# Fitting a nanobody to the helices of ribosomal protein bS20

A helical surface that mixes hydrocarbon with polar groups poses a problem of placement: a binder must cover the greasy parts without stranding a charge or a hydrogen-bonding group away from water. The site on bacterial small ribosomal subunit protein bS20 was such a surface, with methionine, phenylalanine and small aliphatic residues lying among serines and lysines.

Target sequence: MAHHKSAIKRIRTSEAARLRNRNNRSRMKTALKKWRDLIEEGKLEEAKLAFPKLMSHIMSLPAKGTLKKQTASRKISRLAVELQKAFASAQSQPTA

Starting nanobody: EVQLVESGGGLVQAGGSLRLSCVASGIISSLDNMAWYRQPPGNERDWVATIILVFTFYADSVKGRFTVSRDNAKNTLYLQMNSLEPEDTATYYCWDMRRDIWGQGTLVTVSS

The predicted pose of the binder on its target:
Amino acid sequence: MAHHKSAIKRIRTSEAARLRNRNNRSRMKTALKKWRDLIEEGKLEEAKLAFPKLMSHIMSLPAKGTLKKQTASRKISRLAVELQKAFASAQSQPTA
Amino acid sequence: EVQLVESGGGLVQAGGSLRLSCVASGIISSLDNMAWYRQPPGNERDWVATIILVFTFYADSVKGRFTVSRDNAKNTLYLQMNSLEPEDTATYYCWDMRRDIWGQGTLVTVSS
Repeated sequence: MAHHKSAIKRIRTSEAARLRNRNNRSRMKTALKKWRDLIEEGKLEEAKLAFPKLMSHIMSLPAKGTLKKQTASRKISRLAVELQKAFASAQSQPTA
Repeated sequence: EVQLVESGGGLVQAGGSLRLSCVASGIISSLDNMAWYRQPPGNERDWVATIILVFTFYADSVKGRFTVSRDNAKNTLYLQMNSLEPEDTATYYCWDMRRDIWGQGTLVTVSS
């Protein structure tokens, strides 16, 4: 009984985690695309304002098992570089 | 190899100020991507502030009261905390995001 119940709980927990991870990765991809669209559209201040929420989202994933901590850290660092390059380009070569 | 040591925590009355320091030791080139987190007693670790390259970002709960800065020549990250409230009571941690290294924390207690 206890062994059987423990095995059933482990199976349900594994399947729930798999679904959560897929949903979390999909939501992360959507958030990343929205954020990158802001940069492509030249909306750099909006991208900067949205960055903390994006960081918080990415940093919540290691605790949920969706990403490893090092992977989340690297992703955030690369996004910050994208944002900095976008601002630097806008400031050093003003458009119309 | 790289270690982070927080200091400057302590007991302070509501409305007071503290400046936390996070000193990086070892061989490092810069503190480009650093963050402050805090863990209130019995709760999960919460984001406080981030300094990434030329940008600074703050949680809504501390915006206008806390200021993050760094001095790369001294390998030190700072958190200036003004207008402290009892809800700011927590252990504060610095985080080197590039290297994924955390400090051991410094306790801040804000009494009413």

All structures and outcomes here were computed, so they are plausible estimates and not measurements. Numbering runs sequentially along each chain, without an antibody scheme. Every mutation was in the nanobody, and each variant was compared with the working design, the best one up to that point.

## 1. N33→D, I52→T and L53→I

In the starting binder, N33 of CDR1 hydrogen-bonded to target S77. In CDR2, I52 rested on target A80, and L53 lay across A80, V81 and Q84. This variant was predicted to bind far more weakly than the start, and it had no reliable placement on the target. The added charge, the more polar residue at 52 or the altered branching at 53 could each have been responsible.

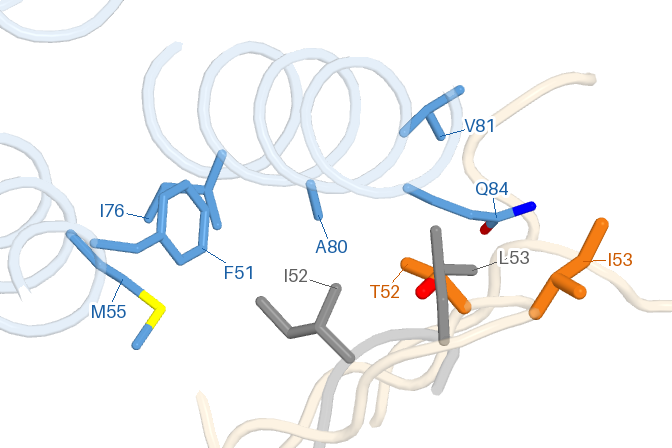
L53→I and I52→T near target A80, V81 and Q84, with old side chains in gray, new ones in orange and target residues in blue. Dashes in these pictures mark polar contacts in a single prediction; only those that persist from model to model count as bonds in the text.

## 2. N33→V, F57→L and D100→N

Besides removing the N33 amide that bonded to target S77, this variant changed F57 of CDR2, which contacted target K48, F51, P52 and M55, and D100 of CDR3, which lay against target K69. Our calculations indicated that the combination disfavored complex formation. No dependable pose emerged. Leucine may have covered less surface than the aromatic ring, but the three effects could not be separated.

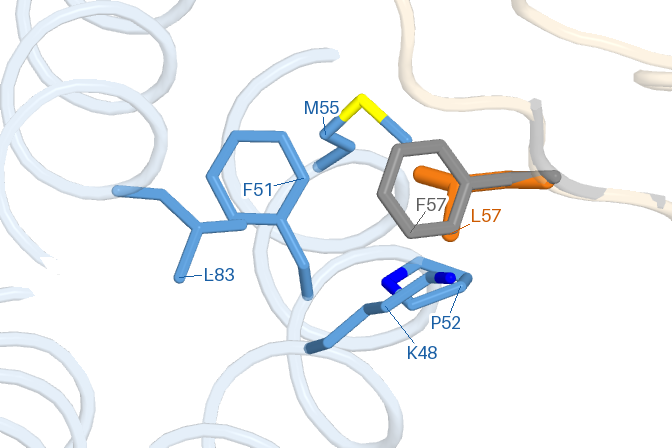
F57→L laid onto the earlier design's pose, near target K48, F51, P52 and M55.

## 3. M97→G

M97 of CDR3 touched target I76 and made a backbone hydrogen bond to target S73. In the model, removing its side chain seemed to help, and the variant became the working design.

G97 kept the backbone bond and gave up I76. Elsewhere, binder D100 formed a salt bridge with target K69, while binder N33 lost its bond to S77. Glycine's small size and flexibility may have let the loop settle more comfortably.

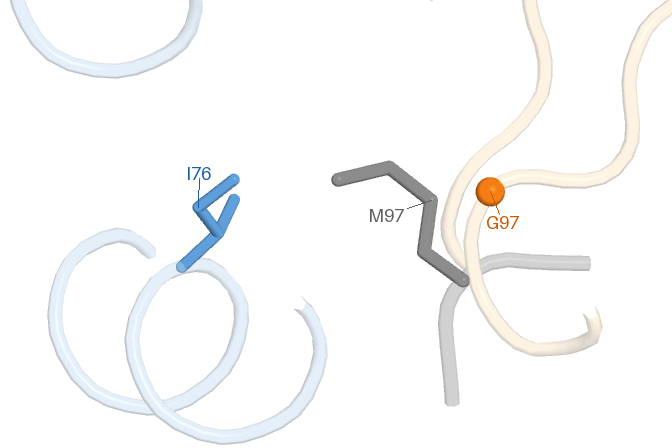
M97→G beside target I76.

## 4. R98→E

R98 of CDR3 only grazed target S73. The predicted consequence of reversing its charge was essentially no difference, so arginine stayed. E98 made no persistent contact with the target, although binder N33 regained its bond to S77. A side chain at the edge of the interface, probably surrounded by water, could apparently carry either charge.

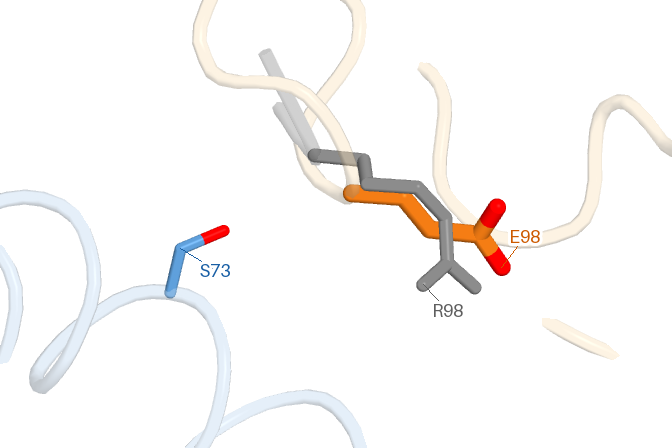
R98→E near target S73.

## 5. F57→Q

The ring of binder F57 sat among target K48, F51, P52 and M55. Against the working design, the glutamine variant was predicted to bind far more weakly, and it could not be placed with confidence. That patch was largely nonpolar, as is the stem of a lysine. A flexible amide was probably a poor substitute for a broad hydrophobic ring.

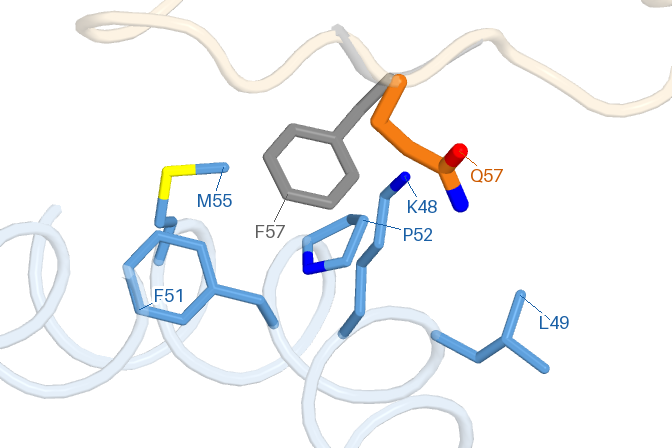
F57→Q laid onto the earlier design's pose, among target K48, F51, P52 and M55.

## 6. N33→H

In the working design, binder N33 just brushed target I76. Our calculations indicated that histidine was about neutral toward complex formation, and it was not kept. H33 leaned on I76 and hydrogen-bonded to target S77, as suits a ring with polar nitrogens. These contacts did not explain the absence of a gain.

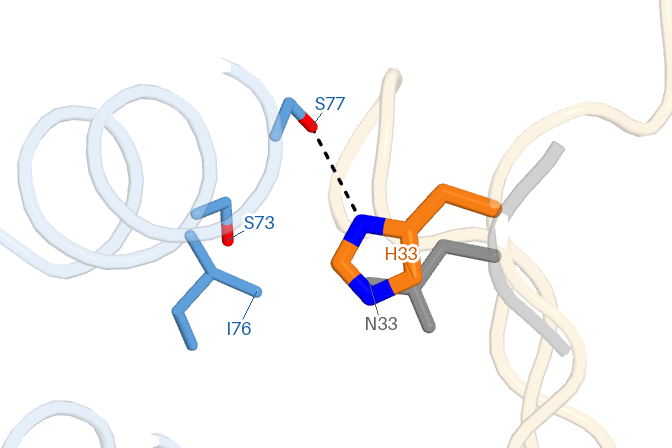
N33→H near target S73, I76 and S77.

## 7. D100→S

Binder D100 held a salt bridge to target K69. Changing it to serine seemed to do little to predicted binding, and aspartate remained. S100 hydrogen-bonded to target S73, and the bond between binder N33 and S77 returned. The new bonds may have compensated, or the salt bridge may have been worth little, as is common for charge pairs exposed to water.

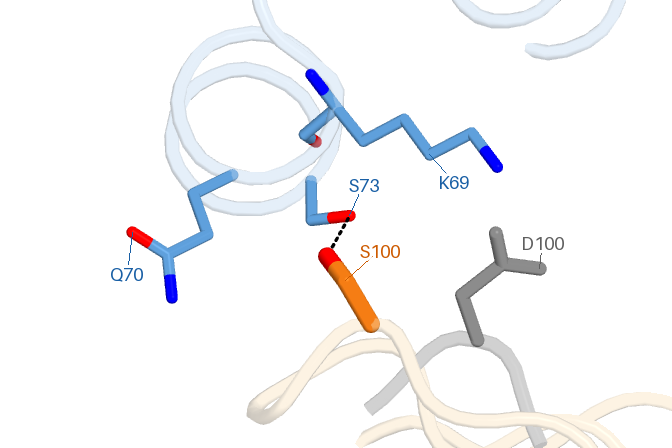
D100→S near target K69, Q70 and S73.

## 8. R98→D

This mutation replaced binder R98, with its glancing contact on target S73, by a short acid. The computed effect on complex formation was negligible, and the working design stood. D98 hydrogen-bonded to target S77, but that bond probably did little more than replace one to water.

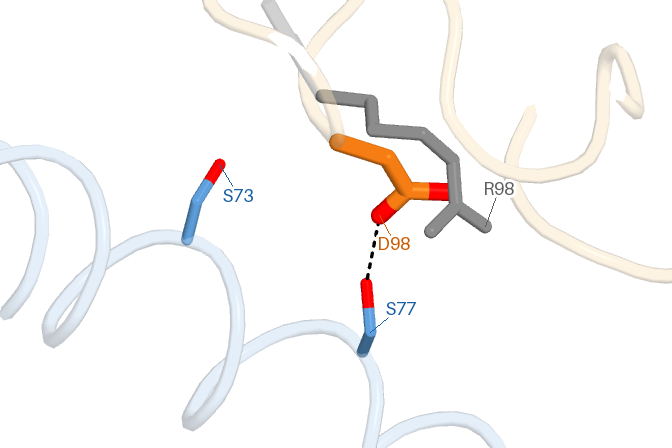
R98→D near target S73 and S77.

## 9. N33→R, R98→Q and D100→I

Binder N33 and R98 made only light contact with target I76 and S73, respectively, while D100 paired with target K69. The triple variant was predicted to bind far more tightly, and it became the working design.

R33 now lay against I76, I100 rested on K69, and Q98 skimmed target Q70 and S73. Binder I52 also reached target F51. Arginine and lysine both have long hydrocarbon stems, so better nonpolar packing was a plausible cause, though no single mutation could be credited.

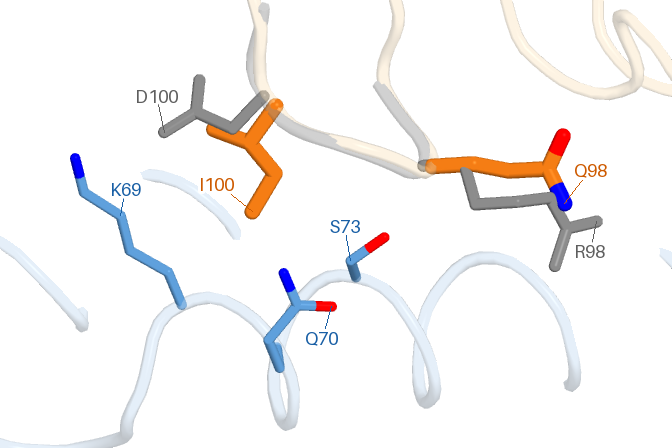
D100→I and R98→Q near target K69, Q70 and S73.

## 10. I52→D

Binder I52 was tucked against target F51 and A80. Our calculations indicated that aspartate strongly disfavored complex formation, and no trustworthy pose remained. Neither target side chain can hydrogen-bond to a carboxylate, so the mutation probably both removed hydrophobic contact and forced a charge out of water.

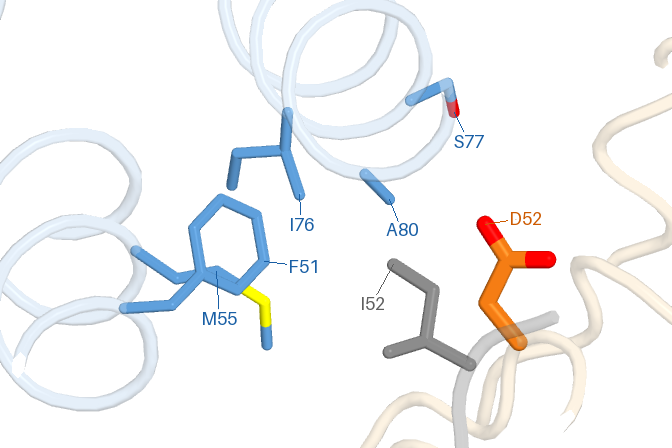
I52→D near target F51, M55, I76 and A80.

## 11. R33→I

Binder R33 ran alongside target I76. The change to isoleucine seemed to hurt predicted binding badly, leaving no settled placement on the target. A hydrophobic neighbor evidently did not guarantee that a hydrophobic residue would fit. Asparagine, histidine and arginine had all been accommodated here, which suggested a need for a polar end, a dislike of branching next to the backbone, or both.

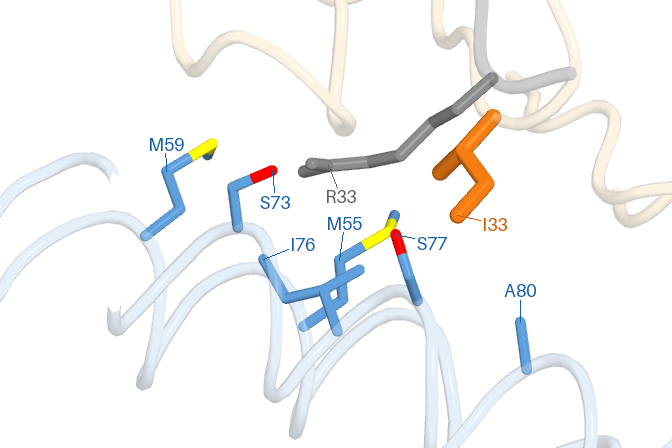
R33→I near target M55, M59, I76 and S77.

## 12. L53→E

Binder L53 covered target A80, V81 and Q84. The predicted consequence of glutamate was a large loss, and the complex could not be modelled reliably. Although Q84 can donate hydrogen bonds, A80 and V81 offer only hydrocarbon side chains, which probably made this a costly place for a charge.

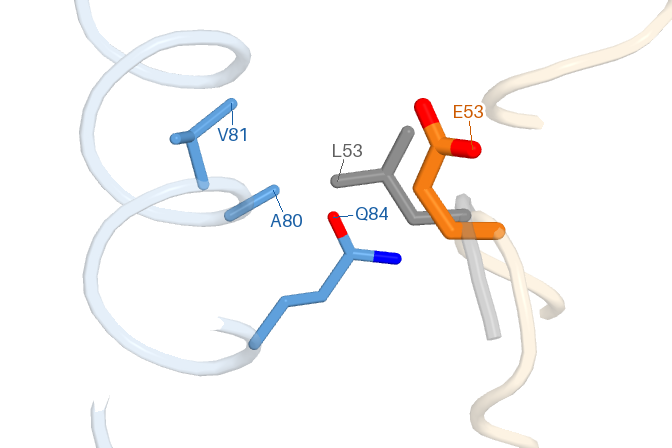
L53→E against target A80, V81 and Q84.

## 13. I100→W

Binder I100 contacted only target K69. The tryptophan variant was predicted to bind more tightly than the working design and replaced it.

W100 spread across target M59, P62 and K69, and hydrogen-bonded to both the K69 backbone and S73. An indole combines a wide nonpolar face with an NH donor. That probably suited this mixed surface and reached parts of it that isoleucine had left uncovered.

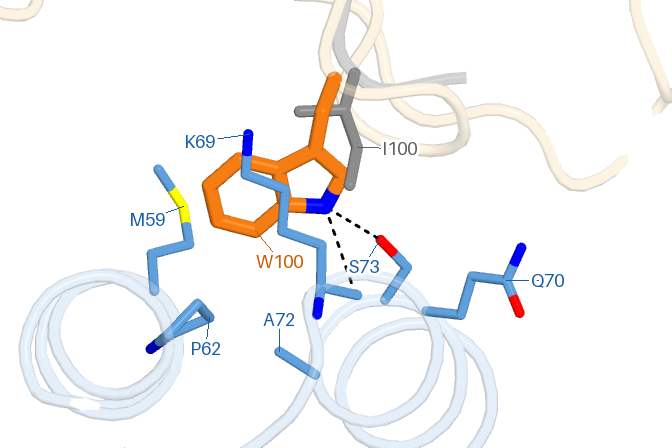
I100→W near target M59, P62, K69 and S73.

## 14. Q98→E

With W100 in place, binder Q98 hydrogen-bonded to target S77. Our calculations indicated that glutamate was roughly neutral toward complex formation, so glutamine was retained. E98 only grazed target S73 and S77. As with the earlier acids at this position, neither charge nor a bond to S77 appeared to matter much.

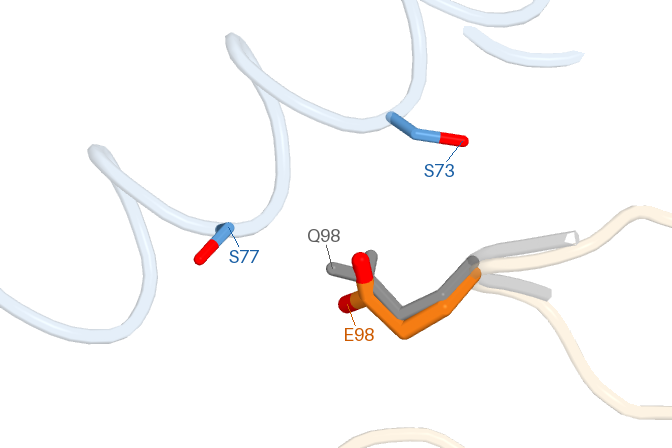
Q98→E near target S73 and S77.

## 15. T50→Y

T50 of CDR2 lay at the limit of contact with target M55. The change to tyrosine seemed to hurt in the model and was not adopted.

Y50 pressed against target M55 and M59. Binder W100 picked up contact with target A72 but lost its hydrogen bonds to the K69 backbone and S73. The extra packing may have come at the expense of the tryptophan's fit.

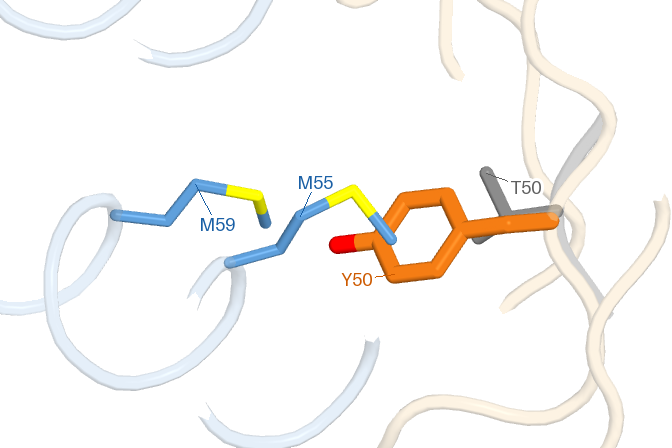
T50→Y beside target M55 and M59.

## 16. T50→V

Binder T50, still in faint contact with target M55, had its hydroxyl exchanged for a methyl group. The computed consequence for complex formation was a loss, and threonine stayed.

V50 touched M55 just as lightly. Binder W100 rested on target A72 and S73 and again lost its hydrogen bonds. Because valine is about the size of threonine, bulk could not explain both results at position 50. The threonine hydroxyl may have helped organize the binder's surface, though the contacts did not show how.

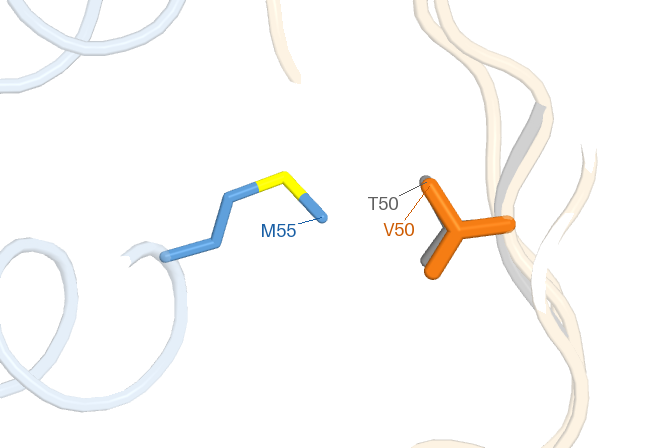
T50→V beside target M55.

## 17. L31→T

L31 of CDR1 had no lasting contact with the target. The threonine variant and the working design were predicted to bind about equally, so leucine was kept. T31 made a backbone hydrogen bond to target S77, and binder I52 gained contact with target I76, while binder W95 lost contact with target M59. These shifts may have cancelled out.

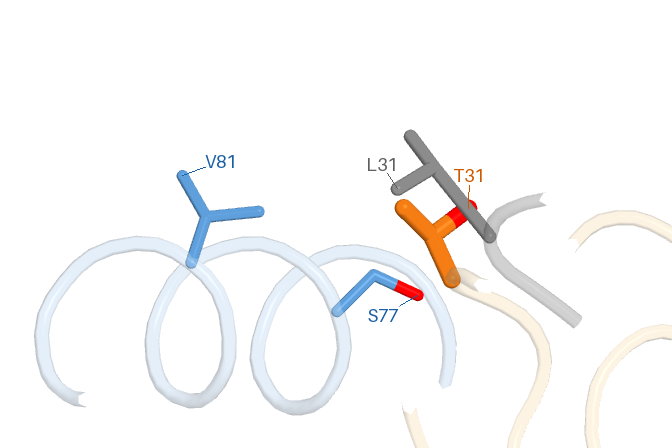
L31→T near target S77 and V81.

## 18. L53→G, R99→N and W100→N

Binder L53 lay over target A80, V81 and Q84, while R99 of CDR3 had no steady partner. W100 covered target M59, P62 and K69 and bonded to the K69 backbone and S73. Our calculations indicated that the combination strongly disfavored complex formation, and it gave no credible pose. Stripping hydrophobic side chains from both ends of the interface was the likely cause, but their shares could not be assigned.

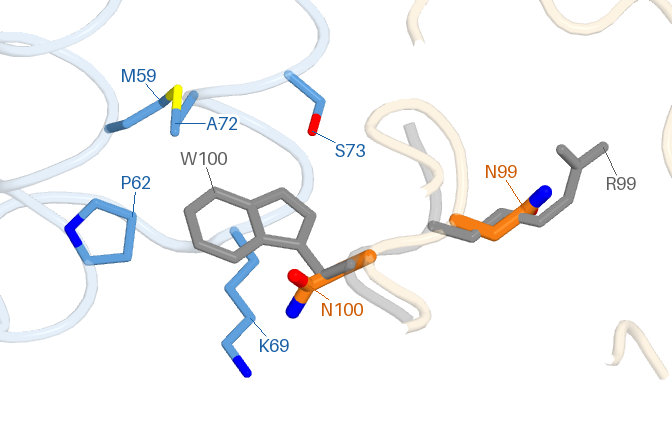
W100→N and R99→N laid onto the earlier design's pose, near target M59, P62, K69 and S73.

## The resulting design

The best design was variant 13, which differed from the start by N33→R, M97→G, R98→Q and D100→W. It had a confidently modelled interface and was predicted to bind far better than the starting nanobody.

Final sequence: EVQLVESGGGLVQAGGSLRLSCVASGIISSLDRMAWYRQPPGNERDWVATIILVFTFYADSVKGRFTVSRDNAKNTLYLQMNSLEPEDTATYYCWDGQRWIWGQGTLVTVSS

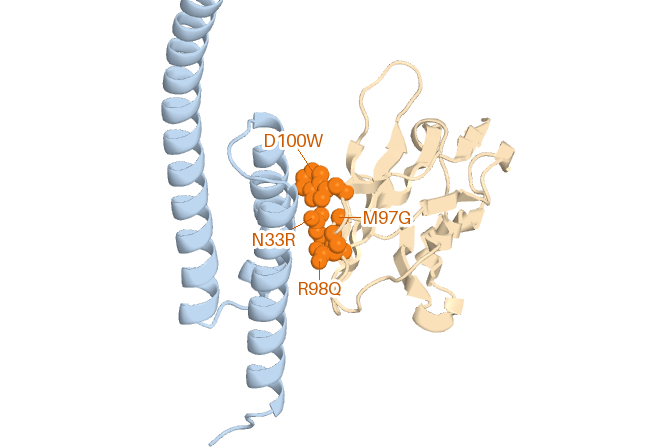
The whole final complex, with the target in pale blue, the binder in pale orange and side chains that differ from the start as orange spheres.

## What the target wants from a binder

The predictions favored a hydrophobic CDR2, with I52 on target A80, L53 over A80, V81 and Q84, and aromatic F57 among K48, F51, P52 and M55. Binder V54 on target Q84, F55 on K48, L83, Q84 and F87, and W95 on M59 also carried the interface, but were never varied.

In CDR3, they favored glycine at 97, whose backbone bonded to target S73, and tryptophan at 100, which could cover target M59, P62 and K69 while hydrogen-bonding nearby. Position 33 was best served by a residue with a polar end, such as arginine lying along target I76, and position 50 by threonine. Position 98 accepted varied polar residues, and 31 took either leucine or threonine.

The changes to avoid, by these predictions, were acids at 52 or 53, glutamine at 57, isoleucine at 33, and tyrosine or valine at 50. An added hydrogen bond to target S77 brought no clear predicted gain. The calculations chiefly favored covering the target's nonpolar patches with side chains of a fitting shape.